A nanobody against a predicted transcriptional regulator from Eubacteriales

The nanobody covered a surface of this predicted transcriptional regulator where helices lay beside strands. The helical side was polar and largely basic, while the strands offered hydrophobic side chains next to an arginine. All structures and binding changes here came from computation on predicted interfaces, and none was measured.

Target sequence: MKDTHLTKSEEDLMEIFWQHETPLTSVEILEITKEHSWNGNYLHVMLRSLQKKGMIKVCGMLQYGNQYARQFEPAVTKAEYGVNLLLSKGLIDSISQVTVALAKSSENVDKKELISQLQEIIEKLKTE

Starting nanobody: DVQLVESGGGLVQAGGSLRLSCAASGFALRDYEVYWGRQAPGKGREWVSGIMEIGGQIAYASSVKGRFTISRDNAKNTLYLQMNNLKPEDTALYYCAKALDEPDTHIYWGQGTQVTVSS

Structure prediction before any mutation:
Amino acid sequence: MKDTHLTKSEEDLMEIFWQHETPLTSVEILEITKEHSWNGNYLHVMLRSLQKKGMIKVCGMLQYGNQYARQFEPAVTKAEYGVNLLLSKGLIDSISQVTVALAKSSENVDKKELISQLQEIIEKLKTE
Amino acid sequence: DVQLVESGGGLVQAGGSLRLSCAASGFALRDYEVYWGRQAPGKGREWVSGIMEIGGQIAYASSVKGRFTISRDNAKNTLYLQMNNLKPEDTALYYCAKALDEPDTHIYWGQGTQVTVSS
């Protein structure tokens, strides 16, 4: 597995991408981020790093005066990132281990609903 | 000197096809992000398609996805845009571009080739 470890700031930036339905430029990100003291240079370093890690991709360009800004969007979903993180740490050997862990945290998980969803997955696998 | 020379434009009826070429000199296409853009009369320049530096990923603007295909021949140092099922709204001056690898988003554009799609 390739290492896809993100810094805390990189995770915060990915959460911004995952929460938005549309592509973002650096200009737009700087206007959105009230709680982070990111300047443009720091943001550019993070965007480049996330591109190299395969977390975001360029999907367009917007003109801002006499300059162009790349539009970025997520290249992986939040769920895909979570799975990749667990795999990289050796925490998942099988789907059954994940299912047991979810069942043990049952305050927020309806066991009947989980069982129903697992039965649907099993039926799909039997039919291809 | 860096040069980008587009060709292959012309007049075509709606539903038709054209293949644009962009001959590059002074740099190797495989080493850079490379784009096609277009500018319709009275409008700003619109990004159409690109081959990204990282991973060689290919992306398209939603307005052309499924109809246009970008490709690159590194041996000929040439970028292509295959345009199928052309529509009158595709009428524009088409440019290829080399993206500079600096934080300021400067893009080097070619001279362009005209595509006109008649109804």

Residues are numbered sequentially along each chain, without an antibody scheme. On the target's helices, binder E53 formed a salt bridge with R48, I54 lay against Q51 and K52, and P103 rested on H44. On the target's strands, binder E33 paired with R70, M52 met V58, and framework W47 covered C59, G60 and M61. Binder Y35 and I107 also leaned on target M61, with I107 reaching target Y68.

1. The CDR3 mutant A99V was compared with the starting design, and its predicted binding was judged equivalent. Alanine only grazed target R70, and the bulkier valine did no more. The starting design remained the running best.

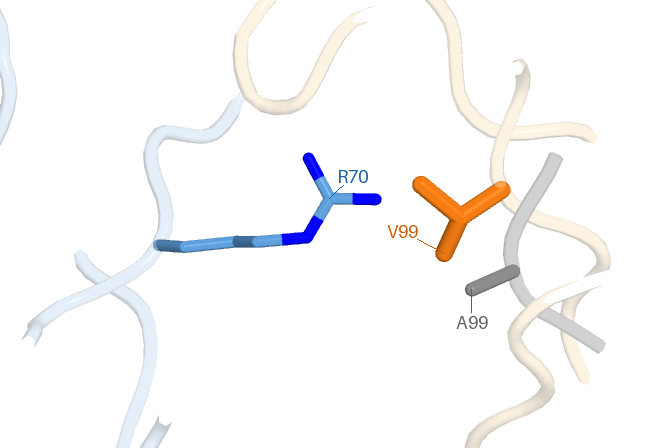
A99V beside target R70, with the old side chain in gray, the new one in orange and the target in blue. Each close-up shows one of several predicted models, with close polar atoms joined by dashes; the text goes by what most predictions agree on, which may be fewer bonds.

2. Next G55N in CDR2 was examined, and it enhanced modelled binding. Glycine had made no lasting contact, and asparagine merely brushed target Q51 and K52. More changed elsewhere: binder Q57 hydrogen-bonded to the backbone of target V58, binder T105 paired backbone to backbone with target Y68, and binder D101 formed a salt bridge with target R70, although binder I107 left target M61. The benefit probably came from this resettling of the loops. G55N was carried forward.

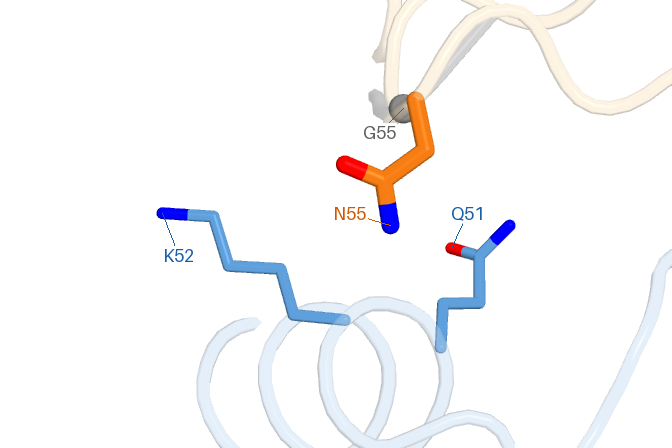
G55N near target Q51 and K52, with the old binder laid onto the new pose.

3. With P103R in CDR3, the nanobody was predicted to bind more avidly. Arginine kept proline's contact with target H44 and added hydrogen bonds to target N41 and, through its backbone, R70. Proline has no hydrogen-bond donor, so it may have made poor use of this polar patch. Around it, binder E102 gained a salt bridge with target R48, D104 a hydrogen bond to target S26, and H106 contact with target Q67. Binder D101 lost its salt bridges to target R48 and R70, and binder L100 its backbone bond to R70. This mutant became the running best.

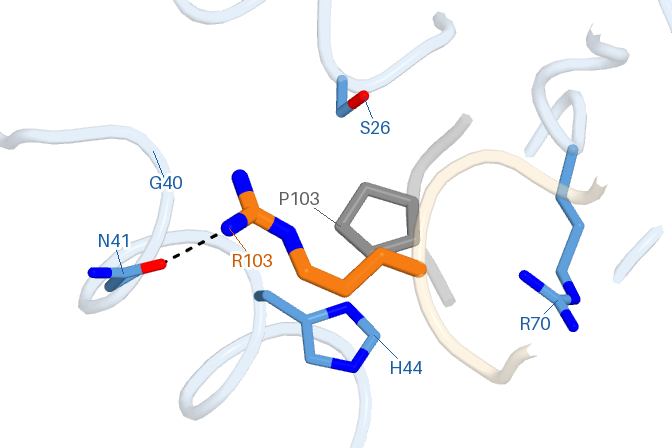
P103R among target S26, G40, N41, H44 and R70.

4. The predicted affinity of I107F, further along CDR3, marked a decline from the running best. Phenylalanine lay against target Y68 as isoleucine had, and binder W47 now touched that tyrosine too. These contacts did not explain the loss, and isoleucine stayed.

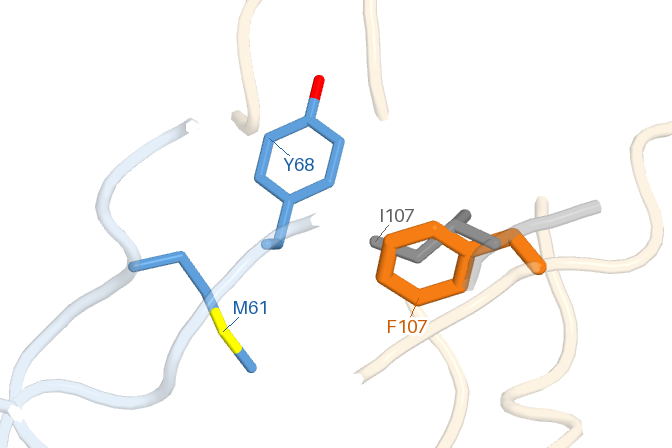
I107F beside target M61 and Y68.

5. For the I107L mutant, computed affinity held steady. Leucine preserved the contact with target Y68, while binder A59 settled against target V58. Taken with the phenylalanine result, this suggested that the site suited a medium aliphatic side chain better than a ring. The replacement was not kept.

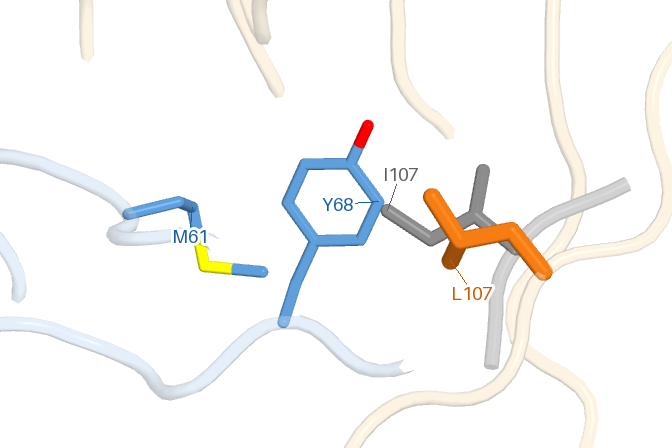
I107L beside target M61 and Y68.

6. When H106T was applied to CDR3, predicted binding stayed flat. Histidine had leaned on target Q67 and hydrogen-bonded to it, whereas threonine scarcely reached it. That bond apparently contributed little, as often happens when water can satisfy both partners. The running best was unchanged.

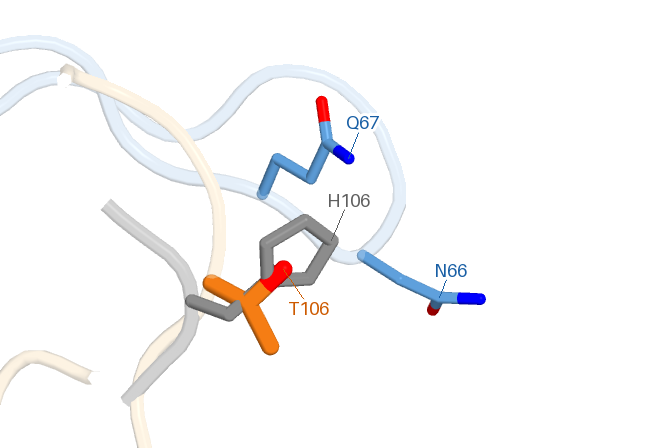
H106T near target N66 and Q67.

7. The CDR3 mutant D104A was weighed against the running best, and its modelled binding came out better. Aspartate had hydrogen-bonded to target S26 and touched target A69; alanine sat against target R70 instead. Framework W109 of the binder gained a hydrogen bond to target Y68, while binder R103 lost its backbone bond to R70. A methyl group may have been easier to bury here than a carboxylate, which gives up its water reluctantly. D104A was carried forward.

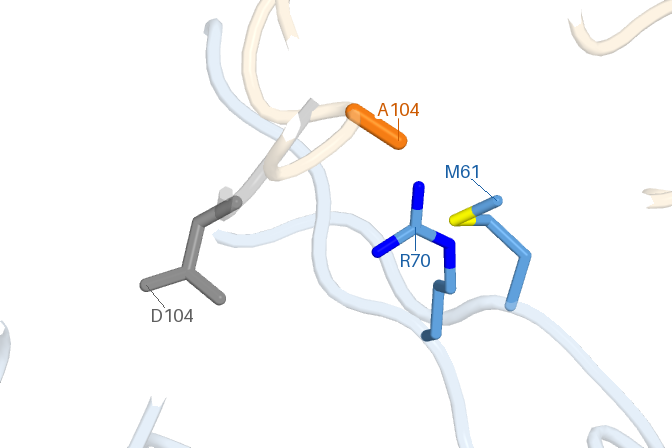
D104A with target M61 and R70, the old binder superposed on the new pose.

8. Y35W in CDR1 was examined next, and it diminished predicted binding. Tryptophan retained tyrosine's contact with target M61 and extended to target Y68, but binder W109 lost its hydrogen bond to Y68. The larger ring may have disturbed that arrangement. Tyrosine was retained.

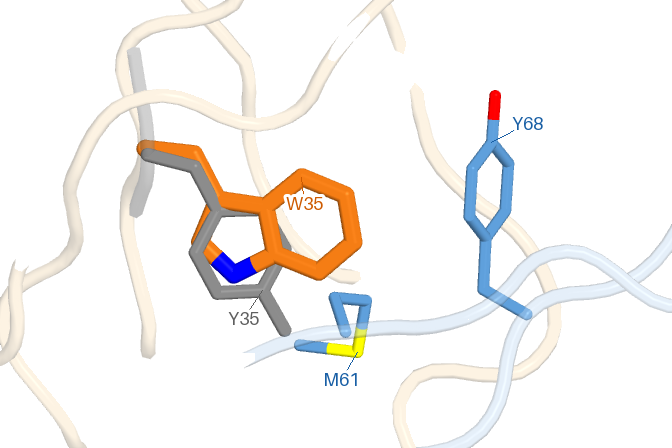
Y35W beside target M61 and Y68.

9. With Q57N in CDR2 and T105S in CDR3, the nanobody was expected to bind less avidly. Asparagine still bonded to the backbone of target V58 but lost glutamine's contact with target K57. Serine, like threonine, touched target Q67 and paired with the backbone of Y68. Elsewhere, binder H106 gained a hydrogen bond to Q67, and binder R103 no longer lay against target N41. The shorter reach at position 57 was a plausible cause, though neither replacement was tested alone. Both were dropped.

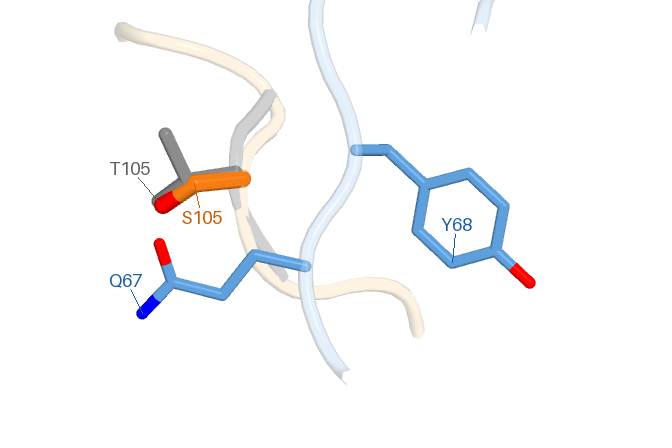
T105S alongside target Q67 and Y68.

10. For the mutant combining E33D in CDR1 with R103K in CDR3, predicted affinity improved. Both replacements conserved charge. Aspartate kept the salt bridge with target R70, and lysine kept the hydrogen bond to target N41 and the contact with H44, though it lay less closely against N41. Binder N55 gained a bond to the backbone of target Q51, and binder Q57 closed onto target V58, while binder E102 gave up target H44 and R48, salt bridge included. The smaller side chains may have let CDR2 seat more closely, but the credit could not be divided. Both entered the running best.

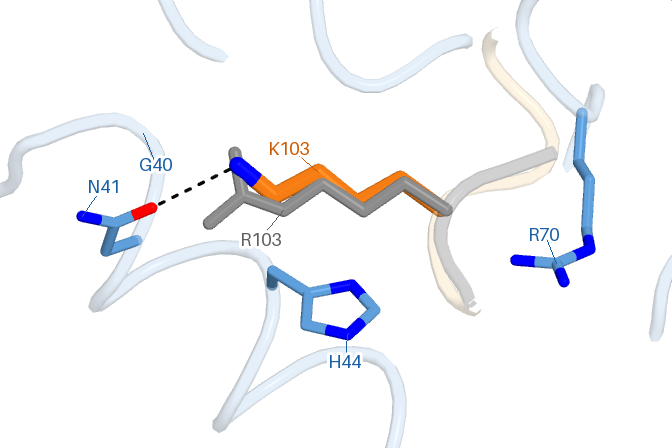
R103K among target G40, N41, H44 and R70.

11. When I54E in CDR2 and K103S in CDR3 were applied together, computed binding fell steeply. Isoleucine had lain across target R48, Q51 and K52; glutamate lost Q51, although it formed a salt bridge with R48. Serine still touched target H44 but made no bond to N41. The aliphatic stems of those long helical side chains may have preferred a hydrophobic partner at position 54, though serine could have shared the blame. Neither was kept.

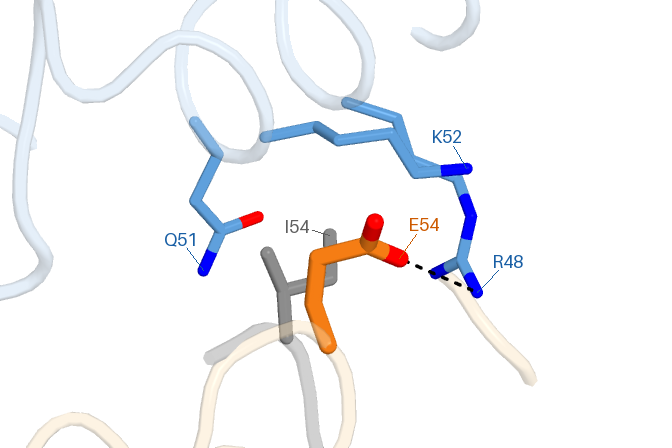
I54E against target R48, Q51 and K52.

12. The modelled affinity of N55E with Q57T, both in CDR2, fell below that of the running best. Glutamate traded asparagine's bonds to the backbone of target Q51 and K52 for a salt bridge with target K2. Threonine made no lasting contact where glutamine had held target K57 and V58. Binder E102 regained its salt bridge with target R48, but the added charge pairs apparently could not make up for the lost grip. The pair was discarded.

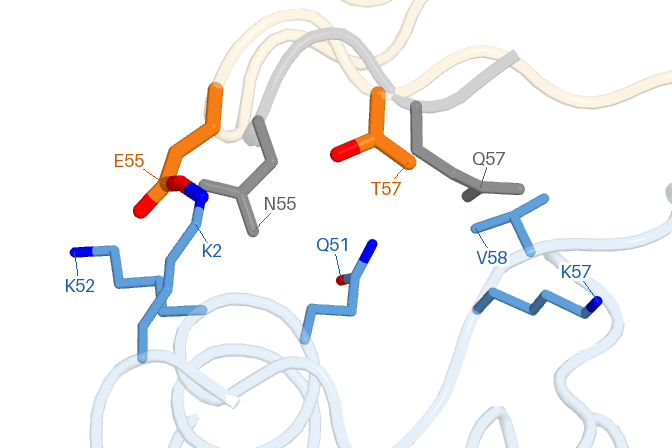
N55E and Q57T with target K2, Q51, K52, K57 and V58.

13. The CDR1 mutant Y35F was set against the running best, and its predicted binding was about the same. Phenylalanine rested on target M61 just as tyrosine had, suggesting that the ring did the work and the hydroxyl was dispensable. Tyrosine stayed.

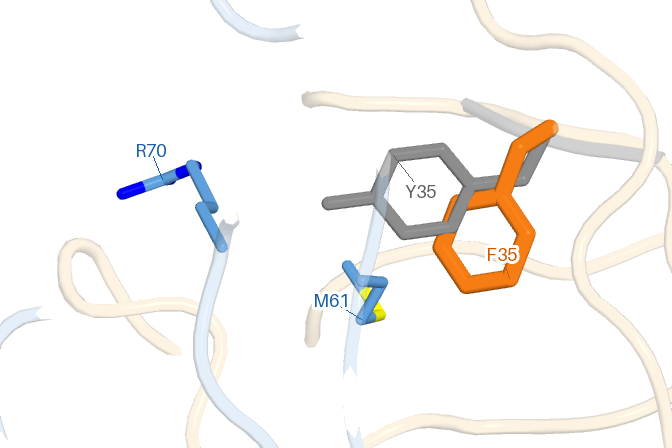
Y35F near target M61 and R70.

14. A59K in CDR2 and A104Q in CDR3 were examined together, and they greatly diminished predicted binding. Binder A59 had skimmed target V58 and C59, and binder A104 had sat against target R70. The mutant could not be placed reliably on the target, so there were no new contacts to interpret. Crowding by either longer side chain was possible but remained a guess. Both alanines were retained.

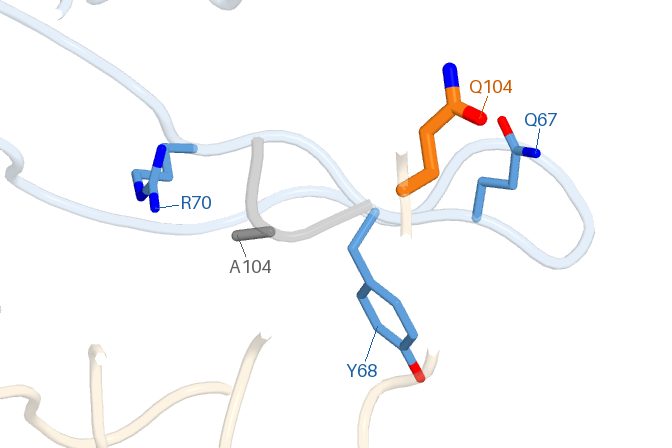
A104Q with target Q67, Y68 and R70, the mutant laid onto the earlier design's pose.

15. With K103Y and H106N in CDR3, the nanobody was predicted to bind much as before. Tyrosine stayed on target H44, lost lysine's bond to target N41 and made a backbone bond to target R70. Asparagine, like histidine, only brushed target Q67. Binder E102 returned to target R48 with a salt bridge, so gains and losses may have cancelled. The running best stood.

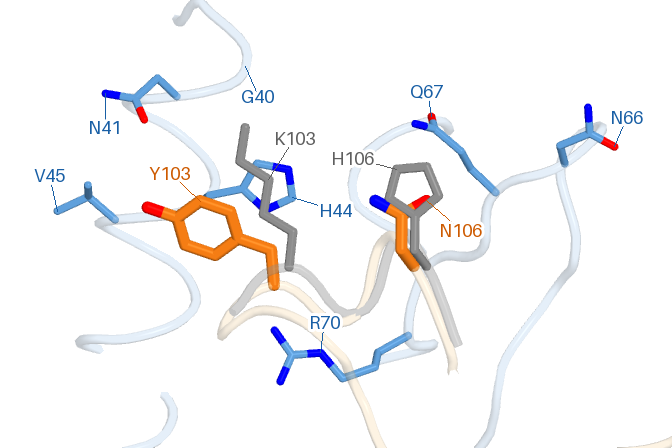
K103Y and H106N with target G40, N41, H44, V45, N66, Q67 and R70.

The best design overall was mutant 10, which differed from the start by E33D, G55N, P103K and D104A. It was predicted to bind far better than the starting nanobody, and its interface was modelled with confidence.

Final nanobody: DVQLVESGGGLVQAGGSLRLSCAASGFALRDYDVYWGRQAPGKGREWVSGIMEINGQIAYASSVKGRFTISRDNAKNTLYLQMNNLKPEDTALYYCAKALDEKATHIYWGQGTQVTVSS

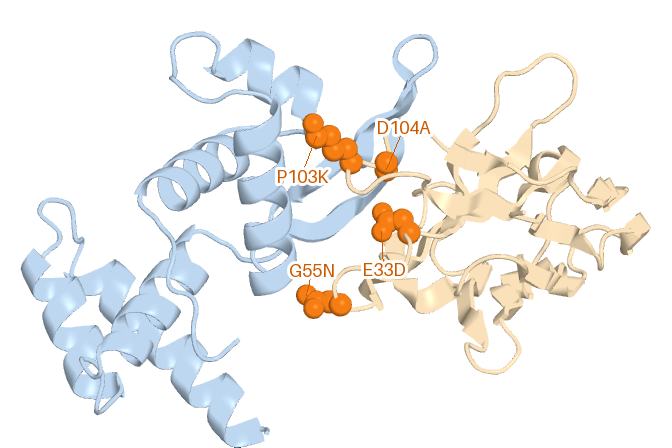
The whole final complex, with the target in pale blue, the binder in pale orange and the side chains that differ from the start as orange spheres.

Against this target, the predictions favored a binder that combined hydrophobic cover with hydrogen bonds to the target's backbone. Binder Y35, W47, M52, I107 and W109 covered the target's strands from V58 to M61 and at Y68. A single aromatic ring sufficed at binder position 35, and isoleucine or leucine served at 107. Acidic binder residues at 33 and 53 met target R70 and R48, respectively, while hydrophobic I54 lay on the helix. Binder N55, Q57 and T105 supplied the bonds to the target's backbone. In CDR3, the predictions favored alanine at 104 and a long side chain at 103 against target H44, while position 106 was tolerant.

They disfavored extra aromatic bulk at binder positions 35 and 107, proline at 103 and aspartate at 104. On the less certain evidence of paired replacements, they also argued against glutamate at 54 or 55, a shorter side chain at 57, serine at 103 or 105, and long side chains at 59 or 104. Basic as this surface was, extra salt bridges did not rescue predicted binding in mutants that gave up close packing or backbone hydrogen bonds in CDR2.